A nanobody against an NYN domain protein from Actinomycetota

The nanobody covered a patch near the C-terminal end of the target, an NYN domain-containing protein from Actinomycetota. Strands, loops and helices there presented exposed backbone, aromatic side chains and a scattering of charges.

Target sequence: MASVLVDGENVRRSLWPNIGRDELEQRAGAWGRDRGHDVVVVWEGAETADDVIARRVTELPPPLWVVTSDRELRERVADGVERIVGGGSFARELP

Starting nanobody: EVQLVESGGGLVEAGGSLRLSCVASGLTNSIDAMAWFRQVPGQEREFVSHIYWVFGRTYYADSVKGRFTISRDNAKNAMYLQMNELKPDDTAVYYCAARLDAGDYDTDEGAYDFWGQGTQVTVSS

Computed backbone of the complex, before any changes:
């Protein structure tokens, strides 16, 4: 049981053809339900997705996973999470 | 940073078996996939096998399918290569490699971020 923070725009663009935003939310949610994980897909808003994810990693109870291929974000969160998963690896496995 | 250490190489007769191990240390929570490559002196490194770390999907070079099995043990941060029905052509230095951001599996050594120092496998007739 982990909280899984998904870097939405980064992950949906990890495969060709790109996954639509609503499609990513639906498929990642289904994946989380199947695996017993709480999945949150993070989008750009008043803050960047990177900043939201980095902050949420310090606020949420472990274990935490972050899904992103952004090298800077991966480095920012590495010490605070149980697992970092690449965008392409994750997107390929979505139901 | 990630460090990779291979073990389990040695001398074995044709038809025999060996099991290679690769133990990862450092910031291992970022490893997305791991692979085995092998190299004969004077040649480029050759892809052998690949495993996605979280999901466990595996891929093999055609030359080793059915004889080699890649696996991982998340608790030990270890990857293994079970090599059965070994042939003299399997003689090489075997390298463990890791990727921090894996898309499709990749047979090009340039796609891998970290490498071990290698372990020698010698298959005699």
């Amino acid at each position: 049981m982990a909280s899984v923070l998904v870097d939405g725009e980064n992950v949906r663009r990890s495969l060709w053809p790109n996954i639509g935003r609503d499609e990513l939310e639906q498929r990642a949610g289904a994946w989380g339900r199947d695996r017993g994980h709480d999945v949150v897909v993070v989008w750009e808003g008043a803050e960047t997705a990177d900043d939201v994810i980095a902050r949420r990693v310090t606020e949420l109870p472990p274990p935490l996973w972050v899904v992103t291929s952004d090298r800077e974000l991966r480095e920012r969160v590495a010490d605070g999470v149980e697992r970092i998963v690449g965008g392409g690896s994750f997107a390929r496995e979505l139901p | 940073e990630v460090q990779l250490v291979e073990s389990g190489g040695g001398l074995v007769e044709a038809g025999g078996s060996l099991r290679l191990s690769c133990v990862a240390s450092g910031l291992t929570n970022s490893i997305d996939a791991m692979a085995w490559f092998r190299q004969v002196p004077g040649q480029e490194r050759e892809f052998v096998s690949h495993i996605y770390w979280v999901f466990g999907r595996t891929y093999y070079a055609d030359s080793v399918k059915g004889r080699f099995t890649i696996s991982r043990d998340n608790a030990k941060n270890a990857m293994y290569l079970q090599m059965n029905e070994l042939k003299p052509d399997d003689t090489a230095v075997y390298y463990c490699a890791a990727r921090l951001d894996a898309g499709d599996y990749d047979t090009d050594e340039g796609a891998y971020d970290f490498w071990g120092q290698g372990t020698q496998v010698t298959v005699s007739s």

All structures and changes in binding described here were computed, not measured. Residues are numbered sequentially along each chain, without an antibody scheme, and belong to the nanobody unless assigned to the target.

At the outset, CDR1 lay along target Arg83 and Ile84, CDR2 reached target Trp31, Trp65 and Phe90, and CDR3 met target Ser69, Ser89 and Arg92. Each mutant was compared with its parent, the best design up to that point, and its replacements were kept only where stated.

1. Phe55 to Ile, in CDR2, was predicted to be severely damaging. The ring had rested against target Trp31, Ser89, Phe90 and Glu93, and the mutant could not be placed reliably. A shorter, branched side chain probably could not fill the same space.

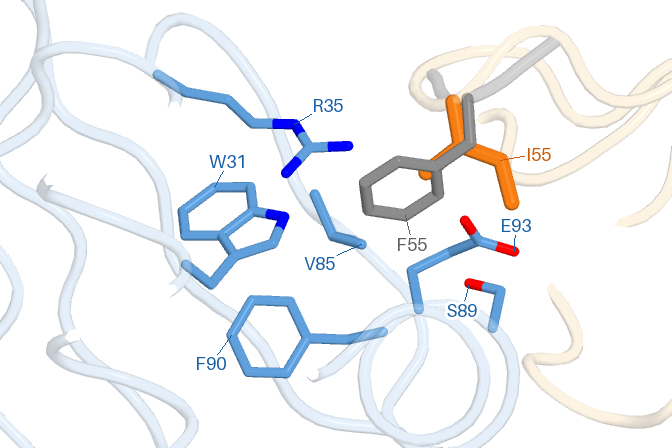
Phe55 to Ile beside target Trp31, Phe90 and Glu93, with the old side chain gray, the new one orange and target residues blue. Only one of the repeated predictions is pictured each time, with dashes for its possible hydrogen bonds; the text counts only contacts that most of the models share.

2. Leu27 to Val, in CDR1, left computed binding essentially unchanged. Neither side chain made lasting contact with the target, which may explain the indifference.

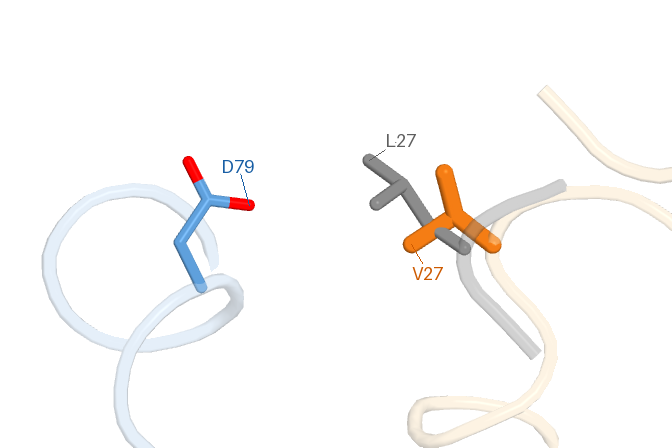
Leu27 to Val, with target Asp79.

3. Ser30 to Thr, in CDR1, was predicted to boost binding, and this mutant became the parent. Both residues hydrogen-bonded to target Arg74 through their backbone, so the contacts did not explain the gain. The branched threonine may have steadied the loop.

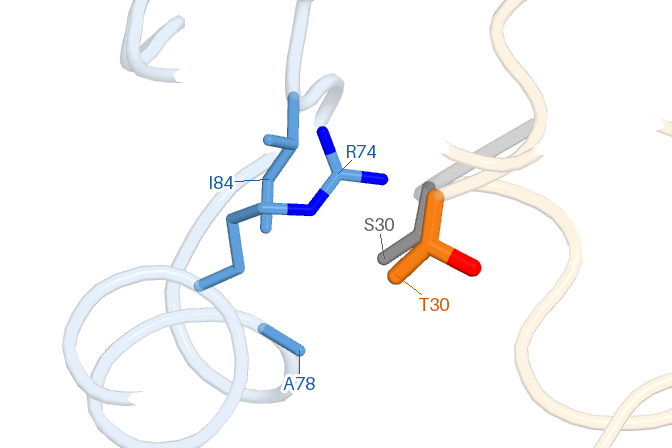
Ser30 to Thr, with target Arg74, Ala78 and Ile84.

4. With Ile31 to Tyr, Phe55 to Met and Asp104 to Trp, computed binding went down sharply, and no dependable complex emerged. In the parent, the Ile31 backbone had bonded to target Arg83, Phe55 had covered the aromatic patch, and Asp104 had formed a salt bridge with target Arg92. Disturbing any of these could have contributed.

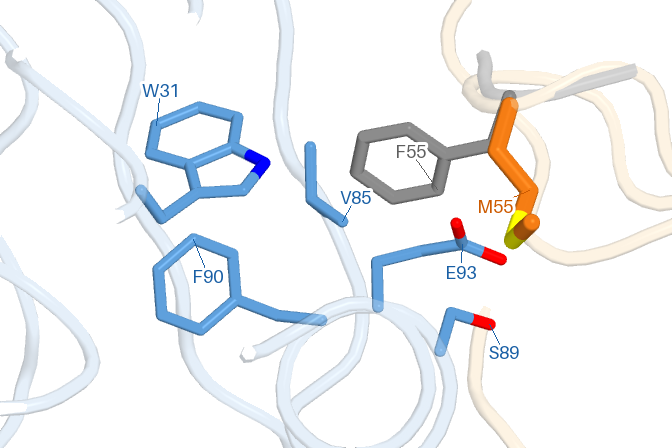
Phe55 to Met, laid onto the parent's pose, with target Trp31, Phe90 and Glu93.

5. Val54 to Leu, in CDR2, was predicted to diminish binding. Leucine still lay against target Trp65 and Arg83, but the backbones of Thr28, Asn29 and Ile31 lost their hydrogen bonds to that arginine. In this setting, the longer side chain may have nudged it away from CDR1.

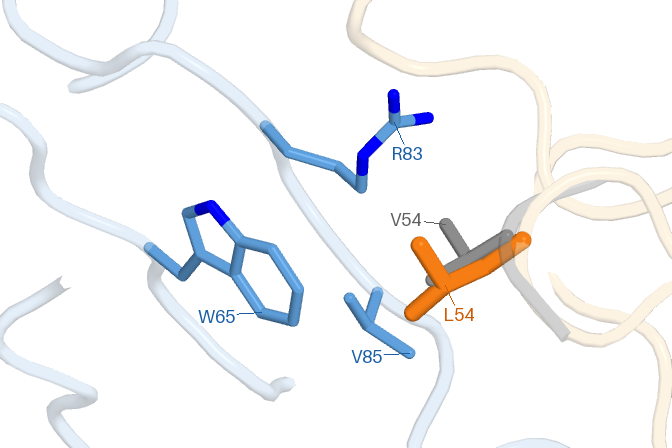
Val54 to Leu, with target Trp65, Arg83 and Val85.

6. The mutant combining Leu27 to Val, Tyr52 to Trp and Leu100 to Glu was predicted to bind more tightly and became the parent. Tyr52 had leaned on target Ser89 and hydrogen-bonded to target Arg92, whereas tryptophan only grazed them. Position 27 lost a faint contact with target Asp79, position 100 kept its backbone bond to target Arg74, and Asp104 settled against target Arg92. These shifts offered no clear cause for the gain.

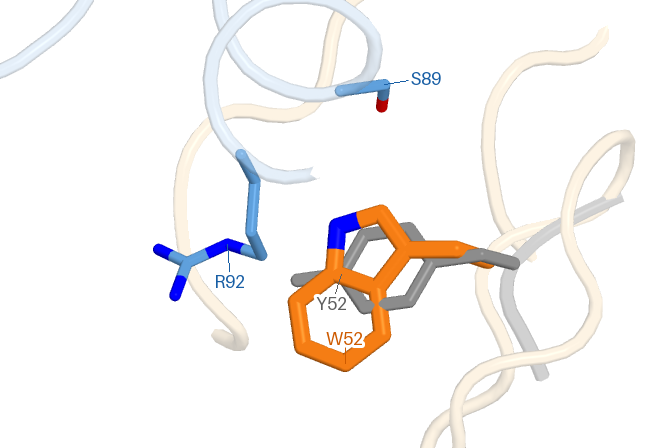
Tyr52 to Trp, with target Ser89 and Arg92.

7. Asn29 to Phe, Thr30 to Gln and Val54 to Leu were together predicted to be highly damaging, leaving the binding mode uncertain. The Asn29 amide had hydrogen-bonded to the backbone of target Ala78 and Val81, which a phenyl ring cannot do. That was a plausible cause, although the other replacements could have shared the blame.

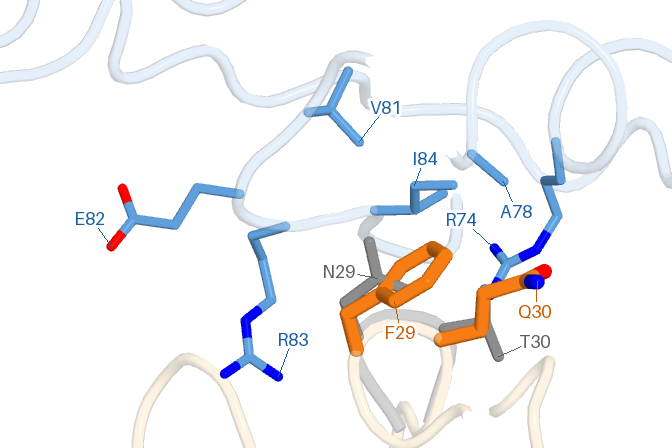
Asn29 to Phe and Thr30 to Gln, with target Arg74, Ala78, Val81 and Ile84.

8. Gly103 to Ser, in CDR3, was predicted to be tolerated, without benefit. Serine kept the backbone bond to target Arg92 and added contact with target Gly88, while Ala102 lost its backbone bond to target Ser89. Gain and loss may have cancelled.

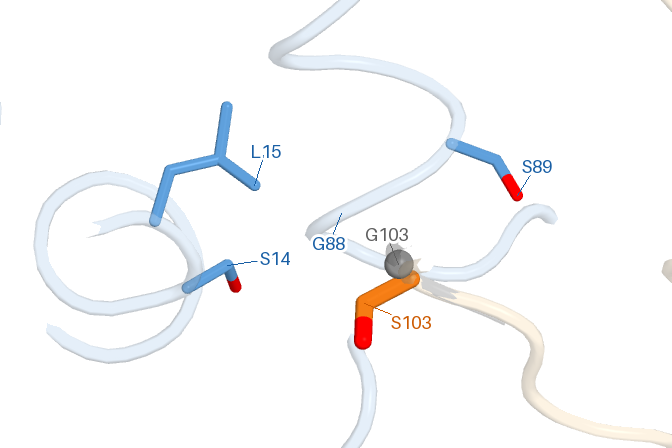
Gly103 to Ser, with target Gly88 and Ser89.

9. When Val54 to Leu was made alone in the current parent, computed binding went down. Leucine stayed on target Trp65 but exchanged target Arg83 for Val85, and Thr30 gained contact with target Ile84. Valine apparently fitted better in the space beside Phe55.

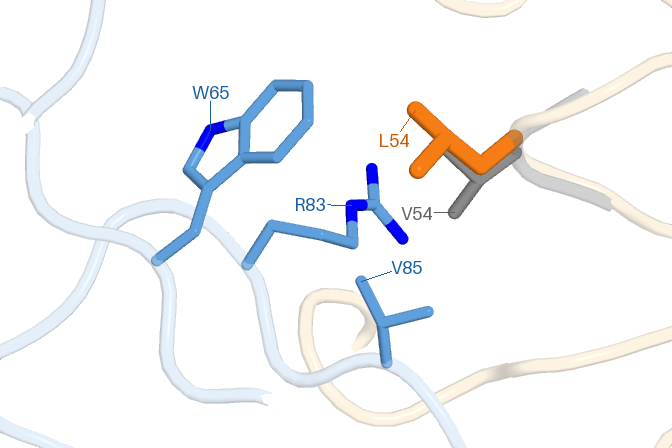
Val54 to Leu, with target Trp65, Arg83 and Val85.

10. Pairing Val54 to Leu with Asp106 to Tyr was predicted to diminish binding greatly. Leucine again met target Trp65 and Val85, and Tyr106 brushed target Arg92 where aspartate had made no lasting contact. Despite new packing elsewhere, Phe55 lost target Val85 and Phe90, and Thr28 lost its bond to target Arg83. Comparison with mutant 9 suggested that tyrosine added to the cost in this background.

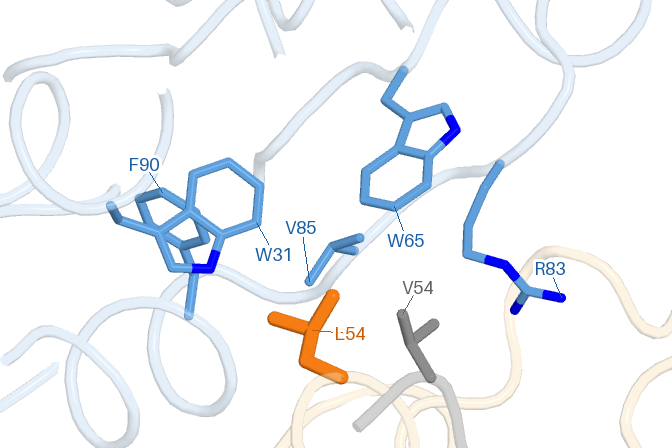
Val54 to Leu, with target Trp65, Val85 and Phe90.

11. The mutant with Phe55 to Gly and Arg99 to Lys was predicted to bind more weakly. Glycine retained only a glancing contact with target Glu93, Arg57 lost its salt bridge to the same residue, and Thr28 and Val54 let go of target Arg83. Position 99 stayed clear of the target, so uncovering the aromatic patch was the likelier cause.

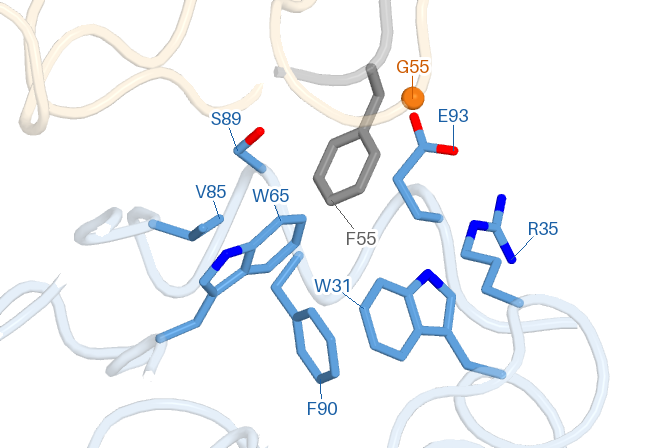
Phe55 to Gly, with target Trp31, Val85, Phe90 and Glu93.

12. With Ala33 to Leu, Val54 to Leu and Phe55 to Gly, computed binding went up, and all three were carried forward. Leu54 left target Trp65 and Arg83 for target Phe90 and Glu93, formerly covered by Phe55, while Trp53 took over the vacated site. Asn29, Asp32 and Glu100 gave up some hydrogen bonding. Removing the ring seemingly made room for leucine and let CDR2 repack, so replacements seen in poorer mutants could complement each other. Leu33 made no lasting target contact, but an indirect contribution remained possible.

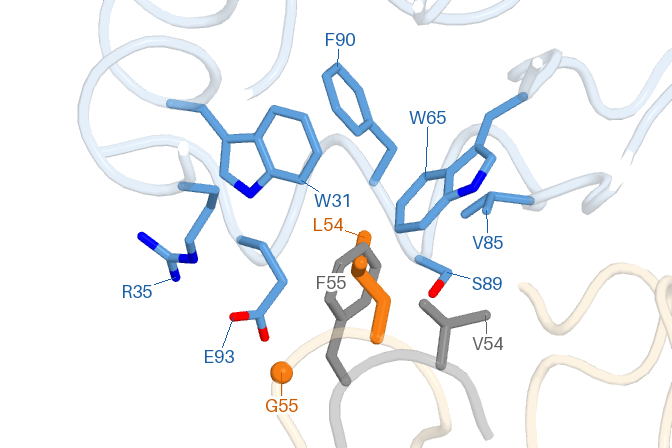
Val54 to Leu and Phe55 to Gly, with target Trp31, Trp65, Phe90 and Glu93.

13. Gly55 to Asp was predicted to be strongly damaging. Where glycine had scarcely reached target Glu93, aspartate pressed a second negative charge against it. Repulsion probably outweighed the restored hydrogen bond between Asp32 and target Ser89.

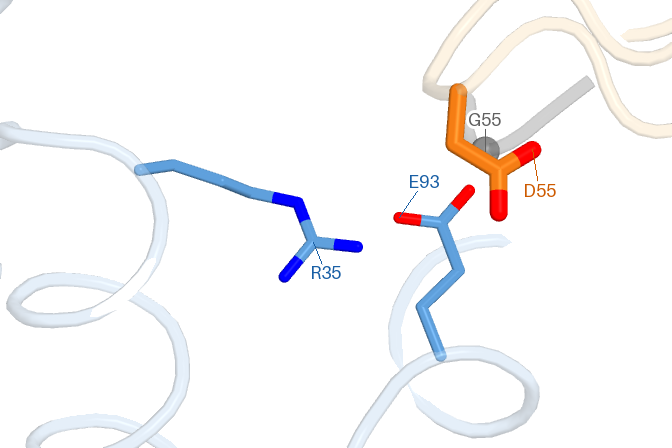
Gly55 to Asp, with target Arg35 and Glu93.

14. Asp104 to Trp, in CDR3, was predicted to diminish binding. The salt bridge with target Arg92 gave way to a marginal contact, although Glu100 recovered its backbone bond to target Arg74. Aromatic bulk appeared to be a poor substitute for complementary charge.

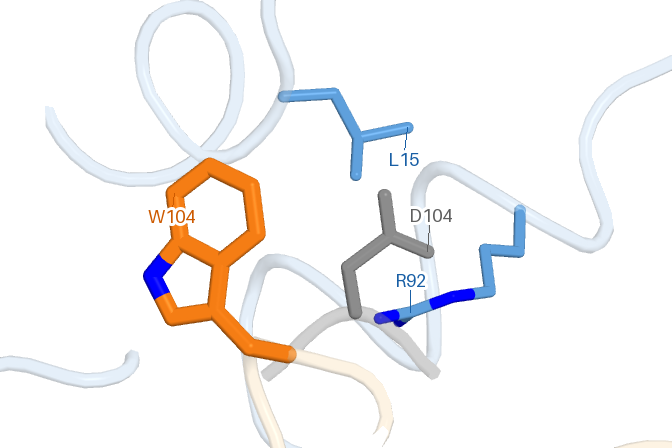
Asp104 to Trp, with target Leu15 and Arg92.

15. After Asp101 to Phe, also in CDR3, computed binding went down. The ring spread across target Ser69, Asp70, Arg71 and Arg74, but aspartate's hydrogen bond to that serine disappeared. Covering such polar groups without offering them a partner probably cost more than the packing returned.

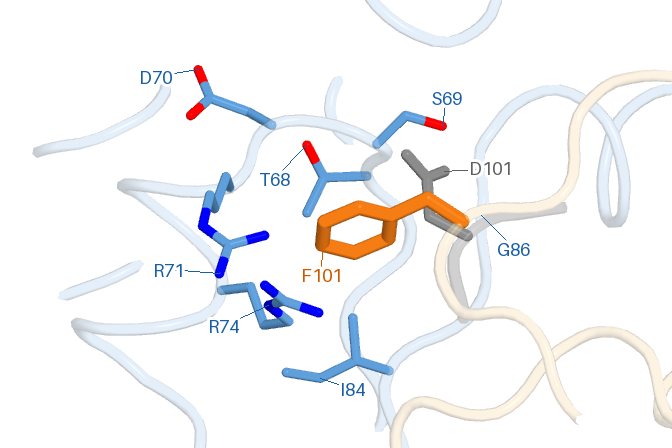
Asp101 to Phe, with target Ser69, Asp70, Arg71 and Arg74.

16. The mutant carrying Asp32 to Ala and Arg57 to Leu was predicted to bind far more weakly and had no well-defined position on the target. Asp32 had hydrogen-bonded to the backbone of target Gly86, while Arg57 had bonded to the backbone of target Arg92 and paired with target Glu93. Nonpolar side chains could supply none of this, though the two effects were not separated.

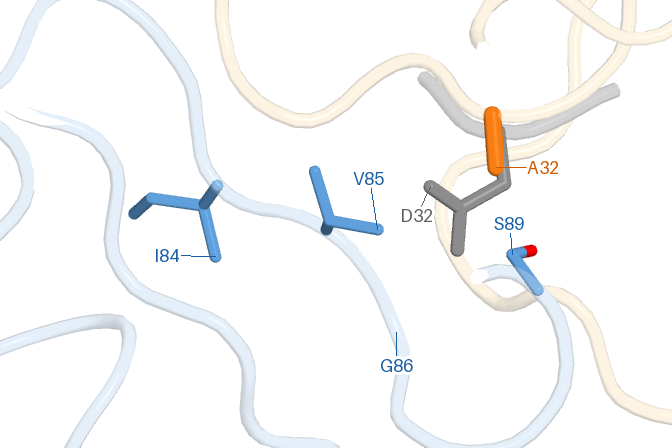
Asp32 to Ala, with target Gly86 and Ser89.

17. Tyr105 to Pro, in CDR3, was predicted to be advantageous and was retained. Proline sat against target Arg92, which tyrosine had only skimmed. Ala102 regained its backbone bond to target Ser89, and Asn29 bonded to the backbone of target Glu82. The rigid ring may have held CDR3 in a suitable shape.

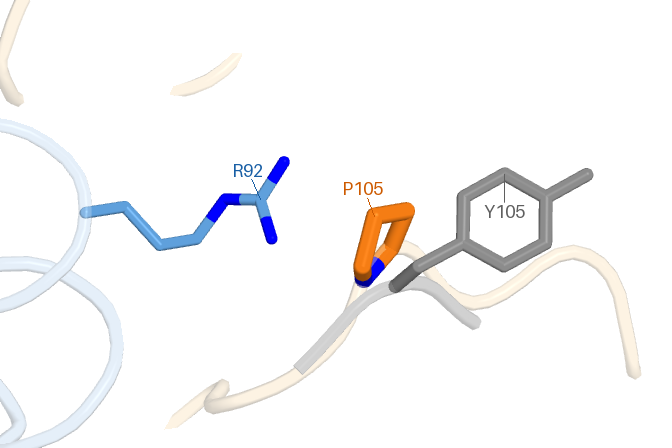
Tyr105 to Pro, with target Arg92.

18. Val27 to Leu, Gly103 to Ser and Ala111 to Glu were jointly predicted to be damaging. Positions 27 and 111 had no lasting target contact before or after, and position 103 lost only a faint touch on target Ser89. The contacts left the decline unexplained.

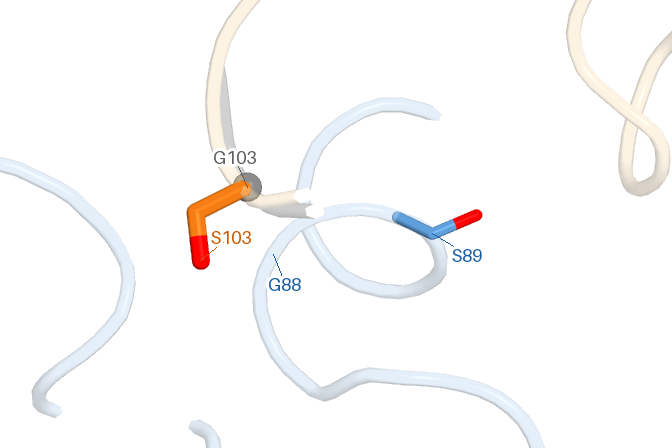
Gly103 to Ser, with target Gly88 and Ser89.

19. Gly103 to Ser with Asp106 to Tyr was predicted to boost binding, and both were kept. Serine lightly touched target Gly88 and Arg92, as glycine had, and neither residue at 106 engaged the target. No contact accounted for the gain. Both replacements had appeared in poorer mutants, so their value probably depended on the surrounding sequence.

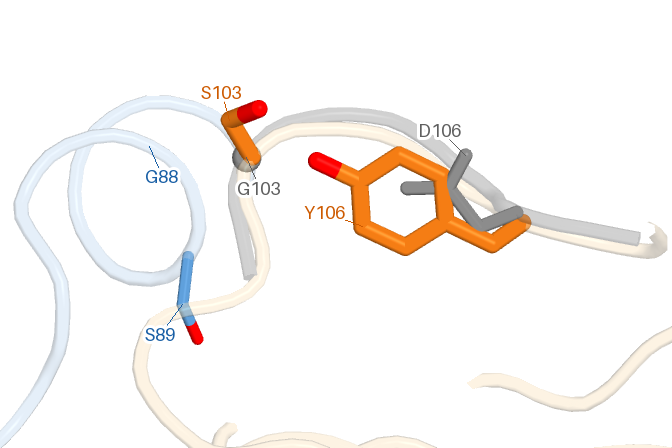
Gly103 to Ser and Asp106 to Tyr, with target Gly88 and Ser89.

Mutant 19 was the best design overall, predicted to bind far more tightly than the starting nanobody through a confidently modelled interface. It had acquired Val27, Thr30, Leu33, Trp52, Leu54, Gly55, Glu100, Ser103, Pro105 and Tyr106.

Final nanobody: EVQLVESGGGLVEAGGSLRLSCVASGVTNTIDLMAWFRQVPGQEREFVSHIWWLGGRTYYADSVKGRFTISRDNAKNAMYLQMNELKPDDTAVYYCAAREDASDPYTDEGAYDFWGQGTQVTVSS

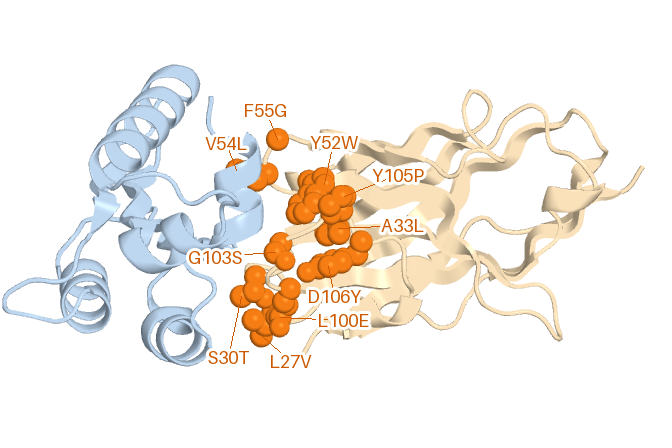
The final complex, with the target pale blue, the nanobody pale orange and side chains that differ from the start as orange spheres.

Against this target, the predictions favored a CDR1 built for hydrogen bonding. Asn29 and Asp32 offered short polar side chains to the target backbone, threonine was preferred to serine at 30, and the loop's own backbone engaged target Arg74, Arg83 and Ile84.

In CDR2, they favored hydrophobic cover for target Trp31 and Phe90, supplied either by Phe55 or by Leu54 beside Gly55. In the latter arrangement, Trp53 covered target Trp65 and Arg83, and Trp52 lay on target Ser89 and Arg92. In CDR3, they favored aspartate at 101 for target Ser69, and aspartate at 104 and proline at 105 near target Arg92.

The predictions argued against placing Leu54 beside Phe55, leaving the aromatic patch bare, setting a negative charge at 55 against target Glu93, and trading polar partners for hydrophobic bulk.